Client: The target is fatty acid-binding protein 12: MIDQLQGTWKSISCENSEDYMKELGIGRASRKLGRLAKPTVTISTDGDVITIKTKSIFKNNEISFKLGEEFEEITPGGHKTKSKVTLDKESLIQVQDWDGKETTITRKLVDGKMVVESTVNSVICTRTYEKVSSNSVSNS

The starting antibody Fv is: VH: EVKLEESGGGLVQPGGSMKLSCAASGFRFMHLRMDWVRQSPEKGLEWVAEIQRMVRDYATNYAESVKGRFTISRDDSRSVVYLQMNNLKPEDTGIYYCTGSRRRYWGQGTTLTVSS VL: DIVLTQSPASLAVSLGQRATISCRASESISDDLSNSLNWFQQKAGQPPKFLIYAASRLKSGVPARFSGSGSGTDFSLIIHPVEEDDTAVYFCQQYYSEPPTFGGGTKLEIK

Here is the predicted structure of the unmutated complex.
């Protein structure tokens, strides 16, 4: 399953991002900018280390981790989180615990597309990605 | 939407045991931290126990007054939270609510009465 | 444990007027990012209903006549204008530190 998620993915749709950003405490001006984002996500592995790079015209982000091991990350909003990623049958599941908030980000392959569900306090934002090219996979 | 339904309450003698269940429906149960909160006329609302999501290894935490006597658990495949209560005392009497997402969602409650 | 003290224990407010309910924490429940306080409404025979988080942010669907304010140790729930449906007990709850704790409640009656 993780092998199938490797590669470069481009966002083709986003659902419920306004309510999600409100729940995160993001201000109105920043929410307007966030609605315009069409990020590209690159997922790669090197041994047991997984790297997820997110690029957009507004923000870039990169995390590297081993499954089951807690790590610290700084979100694009500048928040320091204690994060952990596990693999459950069909989903790559990431949690981020920060500042009295708990987020869950699941990444799953559905009909050849990567579906990413981001949840905070049961508010769900869904973003769907289409694979850009198998030739652009950064397999080390 | 989240729906929570508690069951298993009743009358029990001091020193006895009881197991509460909470059935959840309406969305992604495995993504929620779950809690039990109880209410009595004497103490009002009192947090009892929590259980974390799978990614946090189902870590548990308990109020000092119940530590060692109560055990919270969950079954994500069945969307159920349990509270096993042992060595019950009269002060454990109250309405027990199942809650989700740090008390954003509440069930209707189930009543436990500990009396001789 | 952080103790939350609510005042008054009960109040009676005329229809259409303002009700103000106070919650005081035994130590600060605020940081740079948030005020870690919830407000709940409980009507007779019902479970608590979630109203406000982060001291001042309304849950979706809660009427705008409810508002919350405060920081540090002193917080308020304001209901204006008060309606008949607002007869209930109101609780504050902190989630700043473990264990989460609740205030003793404030009973609101319409006179």
């Amino acid at each position: 399953m993780i092998d199938q998620l490797q590669g470069t993915w481009k966002s083709i749709s986003c659902e419920n991002s306004e309510d999600y950003m409100k729940e995160l405490g993001i201000g109105r001006a920043s929410r307007k900018l966030g609605r315009l984002a069409k990020p590209t996500v690159t997922i790669s592995t090197d041994g047991d280390v997984i790297t997820i790079k997110t690029k957009s015209i507004f923000k870039n982000n990169e995390i590297s981790f081993k499954l089951g091991e807690e790590f610290e990350e700084i979100t694009p909003g500048g928040h320091k989180t204690k994060s952990k990623v596990t693999l459950d049958k069909e989903s790559l599941i990431q949690v981020q615990d920060w500042d009295g908030k708990e987020t869950t980000i699941t990444r799953k392959l559905v009909d050849g597309k990567m579906v990413v569900e981001s949840t905070v306090n049961s508010v769900i934002c869904t973003r769907t990605y289409e694979k850009v090219s198998s030739n652009s996979v950064s397999n080390s | 939407e989240v729906k929570l339904e508690e069951s298993g309450g009743g009358l029990v003698q001091p020193g006895g045991s009881m197991k509460l269940s909470c059935a959840a429906s309406g969305f992604r149960f495995m993504h929620l931290r779950m809690d039990w909160v109880r209410q009595s006329p004497e103490k009002g609302l009192e947090w009892v126990a929590e259980i974390q999501r799978m990614v946090r290894d189902y870590a548990t935490n308990y109020a000092e007054s119940v530590k060692g006597r109560f055990t919270i658990s969950r079954d994500d495949s069945r969307s159920v939270v349990y509270l096993q209560m042992n060595n019950l005392k009269p002060e454990d009497t109250g309405i027990y609510y199942c809650t989700g997402s740090r008390r954003r969602y509440w069930g209707q409650g189930t009543t436990l009465t500990v009396s001789s | 444990d952080i103790v939350l003290t609510q005042s008054p224990a009960s109040l009676a407010v005329s229809l259409g007027q303002r009700a103000t309910i106070s919650c005081r924490a035994s130590e600060s429940i605020s940081d740079d990012l948030s005020n870690s306080l919830n407000w709940f409404q409980q009507k007779a025979g019902q479970p608590p209903k979630f109203l406000i988080y982060a001291a001042s942010r309304l849950k979706s669907g809660v009427p705008a006549r409810f508002s919350g304010s405060g920081s540090g140790t002193d917080f308020s729930l304001i209901i204006h204008p008060v309606e008949e449906d607002d007869t209930a007990v109101y609780f504050c709850q902190q989630y700043y530190s473990e264990p989460p704790t609740f205030g003793g409640g404030t009973k609101l009656e319409i006179k």

Consultant: All structures and effects here come from computational assessment of the interface, not from experiment.

Client: Numbering each chain sequentially, what about VH Arg28Pro and Arg53Asn with VL Tyr95Phe?

Consultant: VH Arg28 forms a salt bridge with target Glu117. VH Arg53 forms one with target Asp97 and lies against Val95 and Glu102, while VL Tyr95 has no stable contact. The variant ranks worse than the start, which remains the template. No reliable pose emerges; lost charge pairing is a plausible cause.

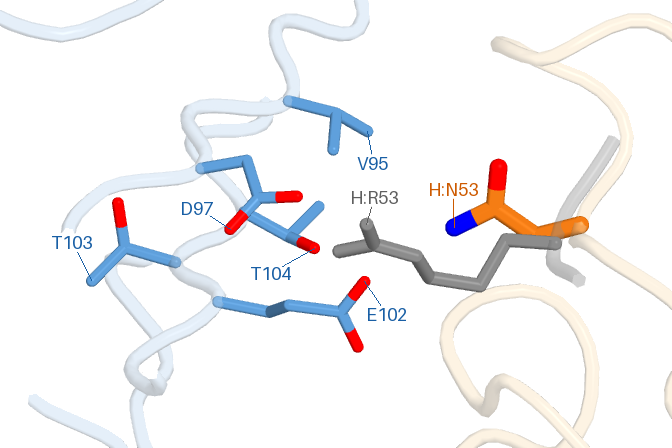
VH Arg53Asn near target Val95, Asp97 and Glu102, with the old side chain gray, the new one orange and target residues blue. In every panel, a dashed line is a polar contact in that particular model; some don't hold up in repeat predictions, and the text doesn't count them.

Client: And VH Arg53Gln with Arg56Gly?

Consultant: Both CDR-H2 arginines pair with target Asp97. VH Arg56 also pairs with target Glu70, hydrogen-bonds to the Lys82 backbone and touches Val95. Replacing them is predicted to impair binding. The pose is uncertain, but this acidic patch probably misses their positive charge.

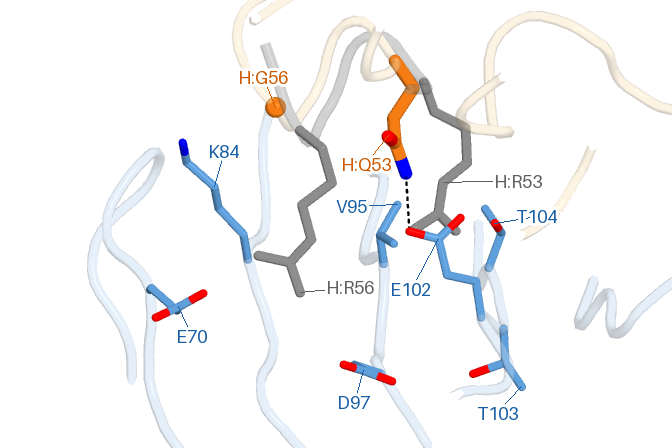
VH Arg53Gln and Arg56Gly near target Glu70, Val95 and Asp97.

Client: What of VH Arg28Tyr, Arg53Lys and Asp57Gly?

Consultant: The original residues form salt bridges with target Glu117, Asp97 and Lys84, respectively. This ranks worse, with no dependable pose. Lysine keeps the charge without arginine's broad guanidinium group, though either accompanying substitution could be responsible.

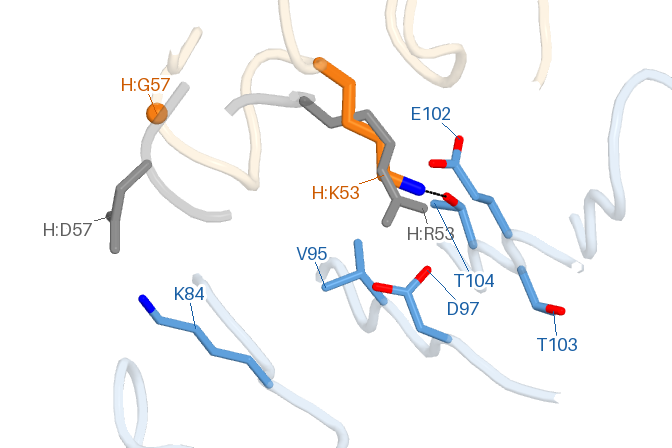
VH Arg53Lys and Asp57Gly near target Lys84, Asp97 and Glu102.

Client: How about VH Arg28Val, Leu32Ile and Ser101Asp?

Consultant: VH Arg28 pairs with target Glu117, VH Leu32 grazes target Ser122, and VH Ser101 grazes that serine and Asn121. The set is predicted to impair binding. The model cannot place it confidently, but losing a cation and adding an anion may suit this acidic surface poorly.

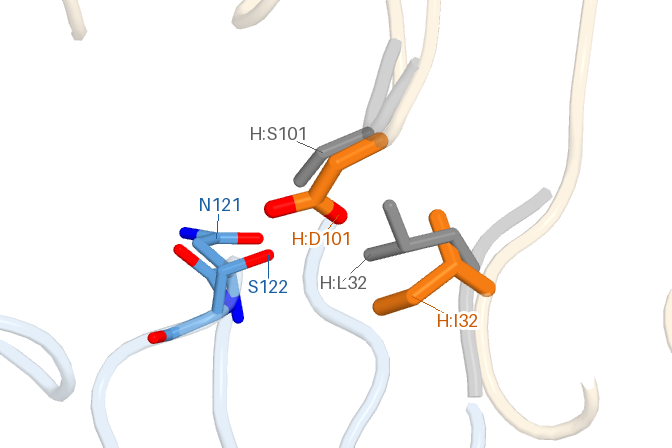
VH Ser101Asp and Leu32Ile, overlaid on the template's pose, near target Asn121 and Ser122.

Client: Suppose VH Arg53Leu and Arg102Pro join VL Asp31Leu?

Consultant: VH Arg53 pairs with target Asp97. VH Arg102, in CDR-H3, rests on target Gly100 and Glu102 and hydrogen-bonds to the glycine's backbone. VL Asp31 sits near the like-charged target Asp99. The result ranks worse and has no trustworthy pose. Any relief of repulsion is presumably outweighed by losing the arginines or constraining the loop with proline.

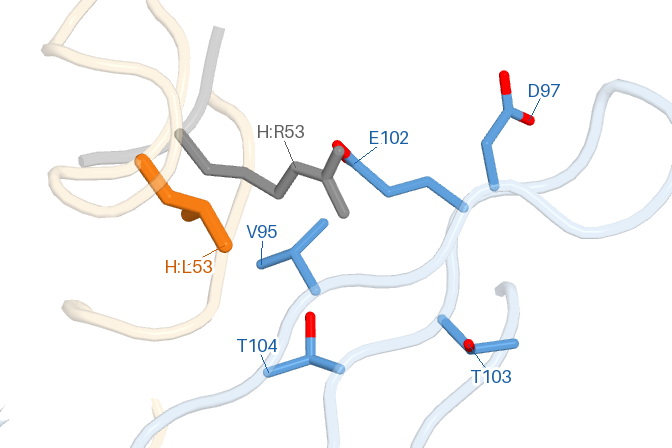
VH Arg53Leu near target Val95, Asp97 and Glu102.

Client: What happens with VH His31Leu, Arg53Asn and Arg104Asn?

Consultant: VH His31 lies against target Thr104, VH Arg53 pairs with target Asp97, and VH Arg104 pairs with target Glu23 while touching Asn121. They are together predicted to impair binding, and the pose is unresolved. Replacing VH Arg53 is a recurring suspect, although never tested alone.

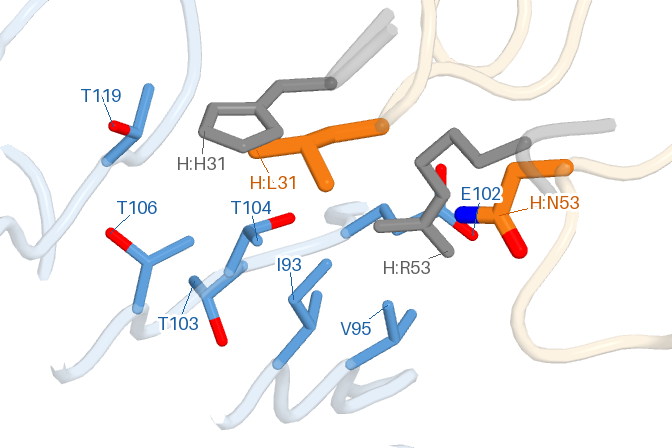
VH His31Leu and Arg53Asn near target Val95, Glu102 and Thr104.

Client: And VH Arg56Lys and Arg102Tyr with VL Ser34Val?

Consultant: VH Arg56 bridges target Glu70 and Asp97, VH Arg102 covers target Gly100 and Glu102, and VL Ser34 brushes target Asp99. This variant ranks worse. Without a credible pose, I can only suggest that lost hydrogen-bonding groups around these carboxylates matter.

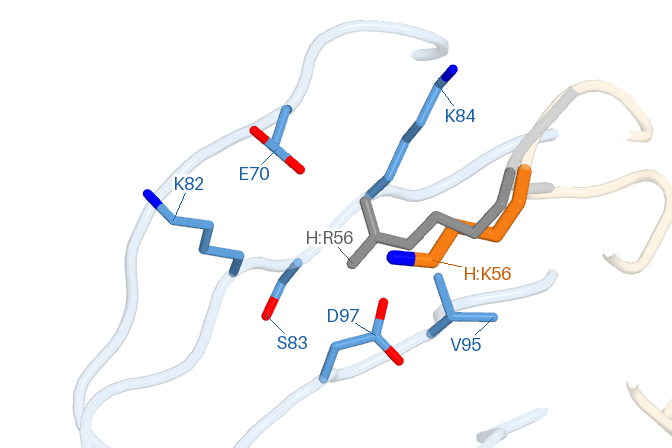
VH Arg56Lys, overlaid on the template's pose, near target Glu70, Val95 and Asp97.

Client: What about VH Phe27Ile with VL Tyr53Ile and Arg57His?

Consultant: VH Phe27 just reaches target Ser122, the framework residue VL Tyr53 skims target Lys22 and Glu23, and VL Arg57 has no lasting contact. The combination is predicted to impair binding, so the start is still the template. No firm pose results, and such faint contacts do not explain why.

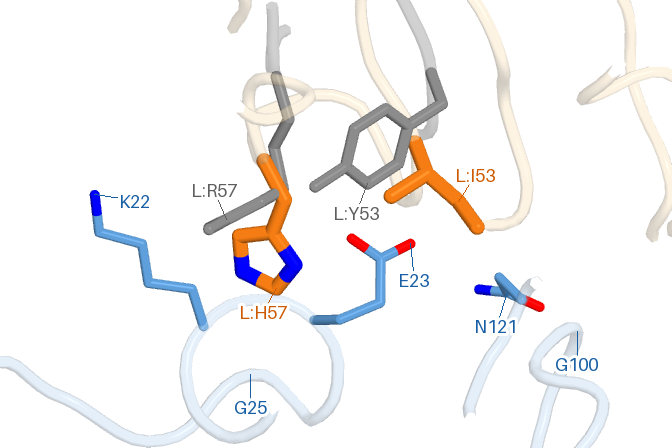
VL Tyr53Ile and Arg57His near target Lys22, Glu23 and Gly100.

Client: How do VH Leu32Phe and Gln52Glu fare with VL Leu33Thr?

Consultant: VH Leu32, in CDR-H1, grazes target Ser122, VH Gln52 makes no stable contact, and VL Leu33 rests on target His79. This ranks far better and becomes the template. VH Phe32 now lies against target Asn121, while VH Glu52 and VL Thr33 hold no steady contact. Elsewhere, VH Arg28 reaches target Ile124, VL Tyr53 hydrogen-bonds to target Lys101, and VL Arg57 pairs with target Asp99. The larger ring may seat the antibody more snugly, but its contribution is not isolated.

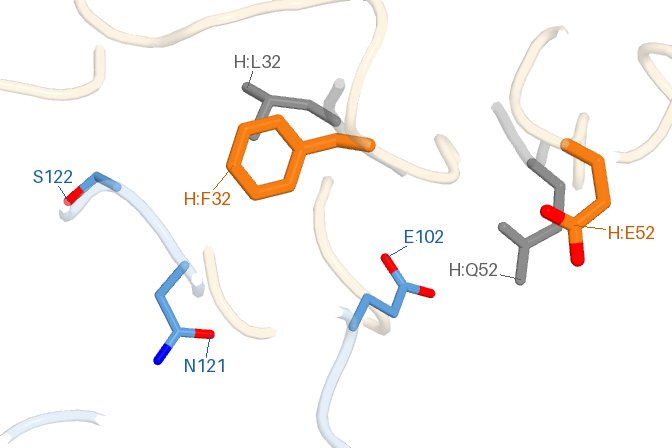
VH Leu32Phe and Gln52Glu near target Glu102, Asn121 and Ser122.

Client: What about VH Arg104Asn and Tyr105Phe with VL Tyr95Phe?

Consultant: In this template, VH Arg104 pairs with target Glu23 and touches Asn121, VH Tyr105 hydrogen-bonds to the target Ser122 backbone, and VL Tyr95 rests on target Gly100. The variant is predicted to improve binding, and all three substitutions carry forward.

VH Asn104 and Phe105 both lie against target Asn121, which gains a hydrogen bond from VH Ser101. VL Phe95 covers target Asp99 and Gly100, and VH Phe32 reaches target Thr119. Closer packing on these loops seems to outweigh losing the salt bridge, the serine hydrogen bond and VL Tyr53's bond to target Lys101, even with VH Glu52 now near the like-charged target Glu102. VH Arg104Asn and VL Tyr95Phe appeared earlier in worse-ranking variants, so context evidently matters.

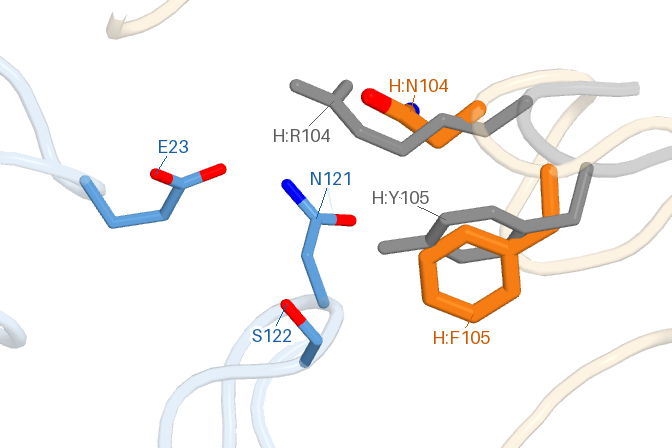
VH Arg104Asn and Tyr105Phe near target Glu23, Asn121 and Ser122.

Client: And VH Phe32Glu and Phe105Tyr with VL Ser60Leu?

Consultant: Both phenylalanines touch target Asn121, VH Phe32 also meets target Thr119, and VL Ser60 brushes target Glu23. It ranks far worse, with no reliable pose. Swapping a packed ring for a carboxylate near target Glu102 is a likely contributor.

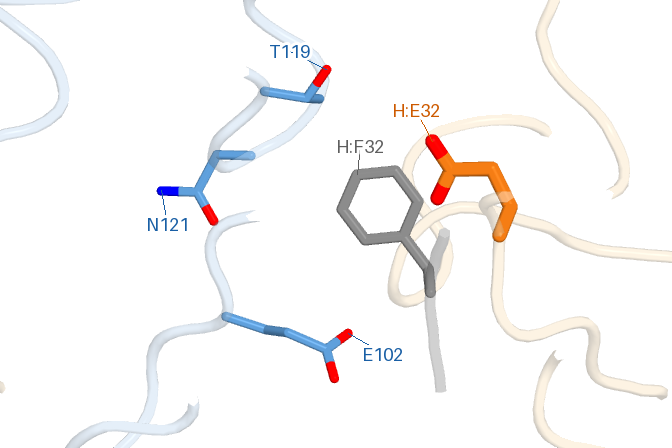
VH Phe32Glu near target Glu102, Thr119 and Asn121.

Client: What of VH Met30Lys and Phe105Asn with VL Phe95Arg?

Consultant: VH Met30 skims target Asp88 and Ile93, VH Phe105 meets target Asn121, and VL Phe95 covers target Asp99 and Gly100. These changes are predicted to impair binding severely. The pose is uncertain, but added positive charge apparently cannot make up for the missing aromatic rings.

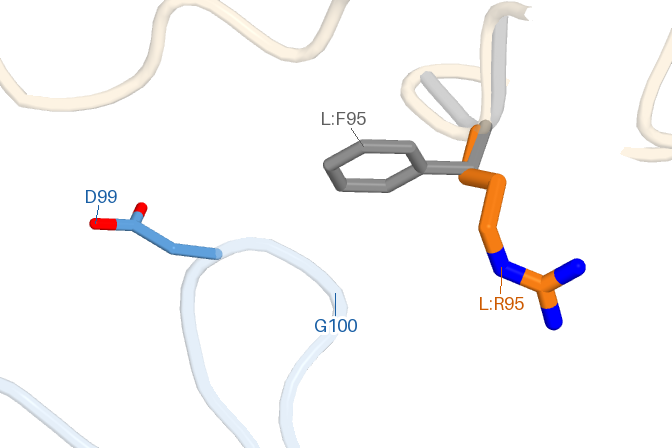
VL Phe95Arg, overlaid on the template's pose, near target Asp99 and Gly100.

Client: How about VH His31Lys with Arg56Trp?

Consultant: VH His31 rests on target Thr104, while VH Arg56 pairs with target Glu70 and Asp97 and bonds to the Lys82 backbone. The pair ranks far worse and cannot be placed with confidence. Tryptophan may be too bulky, or lysine may fit poorly against the threonine.

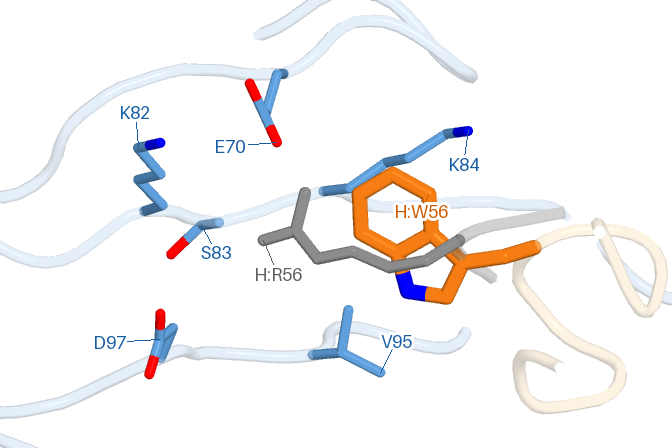
VH Arg56Trp near target Glu70, Lys84 and Asp97.

Client: And VH Met54Thr with VL Ser34Arg?

Consultant: VH Met54 lies against target Asp88, and VL Ser34 now hydrogen-bonds to target Asp99. This is predicted to impair binding. The shorter threonine loses the contact, and the arginine only grazes its aspartate. Opposite charge probably helps little without suitable geometry.

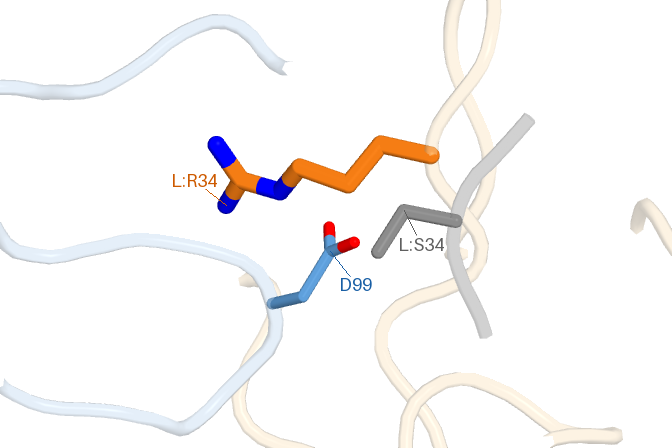
VL Ser34Arg near target Asp99.

Client: What happens with VH Phe105Leu and VL Ser60Gly?

Consultant: VH Phe105 sits against target Asn121, and VL Ser60 just reaches target Glu23. The variant ranks far worse. Neither new residue holds a contact, although VH Arg53 gains a salt bridge with target Glu102. Hydrophobicity alone seems insufficient at VH 105, though the glycine could also contribute.

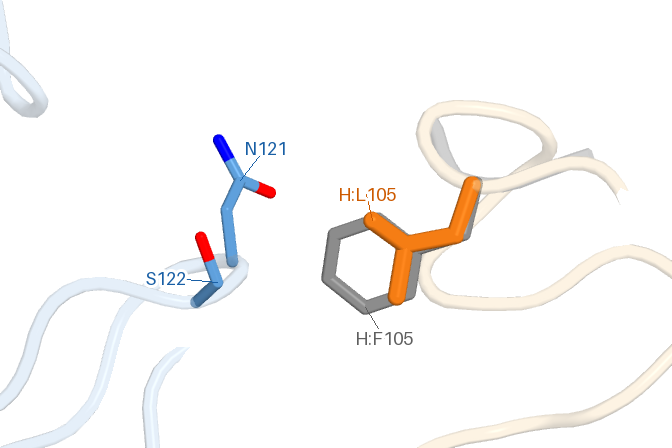
VH Phe105Leu near target Asn121 and Ser122.

Client: What about VH Asp57Ser, Arg102Lys and Phe105Tyr?

Consultant: VH Asp57 pairs with target Lys84, VH Arg102 covers target Gly100 and Glu102, and VH Phe105 meets target Asn121. The set is predicted to impair binding greatly. The tyrosine hydrogen-bonds to target Ser122, but the serine and lysine scarcely reach their partners. VH Val55 loses its backbone hydrogen bond to target Lys84, and VL Lys59 its salt bridge to target Glu23. That widespread loosening probably outweighs the gain.

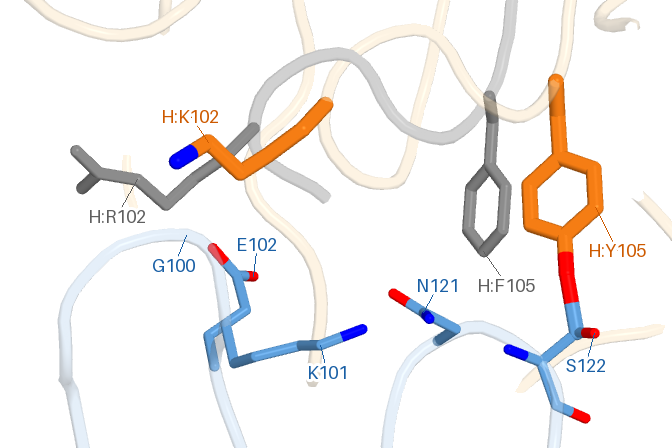
VH Phe105Tyr and Arg102Lys near target Gly100, Glu102, Asn121 and Ser122.

Client: And VH Arg33Lys with Arg56Tyr?

Consultant: VH Arg33 holds target Glu102 by a salt bridge and a backbone hydrogen bond. VH Arg56 pairs with target Glu70 and Asp97 and bonds to the Lys82 backbone. This ranks better and becomes the template.

VH Lys33 keeps only the backbone bond. VH Tyr56 hydrogen-bonds to target Glu70 and lies against it, Lys84 and Val95. VH Arg102 takes up salt bridges with target Asp97 and Glu102, and VH Arg28 reaches target Thr119. VH Glu52's repulsion disappears, as do VH Asp57's salt bridge and VH Arg53's contact with target Val95. Tyrosine may combine packing and hydrogen bonding in a way glycine, lysine and tryptophan cannot, but neither substitution is tested alone.

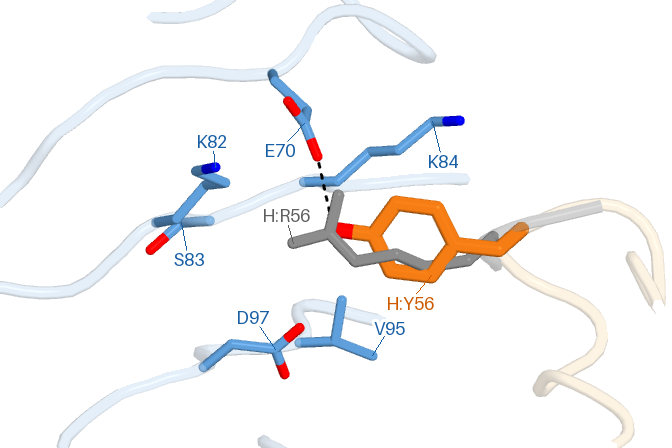
VH Arg56Tyr near target Glu70, Lys84, Val95 and Asp97.

Client: Which design is best overall?

Consultant: That last variant, which ranks far better than the start and has a confidently predicted interface. It carries VH Leu32Phe, Arg33Lys, Gln52Glu, Arg56Tyr, Arg104Asn and Tyr105Phe, plus VL Leu33Thr and Tyr95Phe.

Its sequence is: VH: EVKLEESGGGLVQPGGSMKLSCAASGFRFMHFKMDWVRQSPEKGLEWVAEIERMVYDYATNYAESVKGRFTISRDDSRSVVYLQMNNLKPEDTGIYYCTGSRRNFWGQGTTLTVSS VL: DIVLTQSPASLAVSLGQRATISCRASESISDDTSNSLNWFQQKAGQPPKFLIYAASRLKSGVPARFSGSGSGTDFSLIIHPVEEDDTAVYFCQQFYSEPPTFGGGTKLEIK

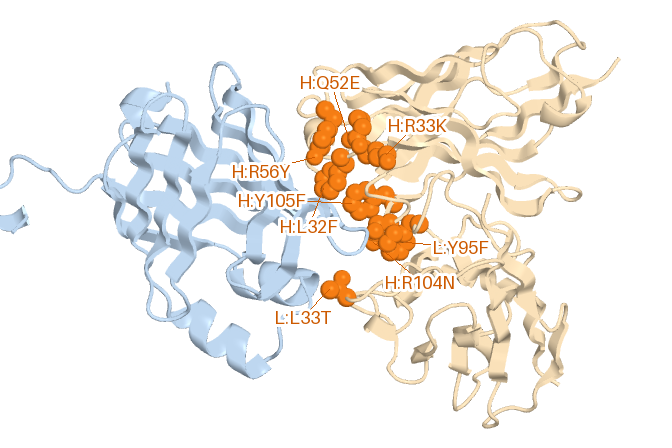
The final complex, with the target pale blue, the binder pale orange and side chains differing from the start as orange spheres.

Client: What does this target want from a binder?

Consultant: The predictions favor arginines at VH 28, 53 and 102, facing the acidic strand residues Glu117, Asp97 and Glu102 of the target. They favor phenylalanines at VH 32 and 105 against the target's Asn121 loop, and at VL 95 over its Asp99 and Gly100.

Across the target's strands, they favor His at VH 31, Met at VH 54, Val at VH 55 against target Ile93 and Val95, and Tyr at VH 56 beside target Glu70. Small serines at VH 101 and VL 34 supply hydrogen bonds to target Asn121 and Asp99.

They disfavor replacing those arginines, even with lysine at VH 53 or 102, exchanging the rings for charged or smaller side chains, and placing tryptophan at VH 56. Since every variant combines substitutions, each preference is an inference, but the pattern favors well-placed charge and close aromatic packing over simply adding positive charge.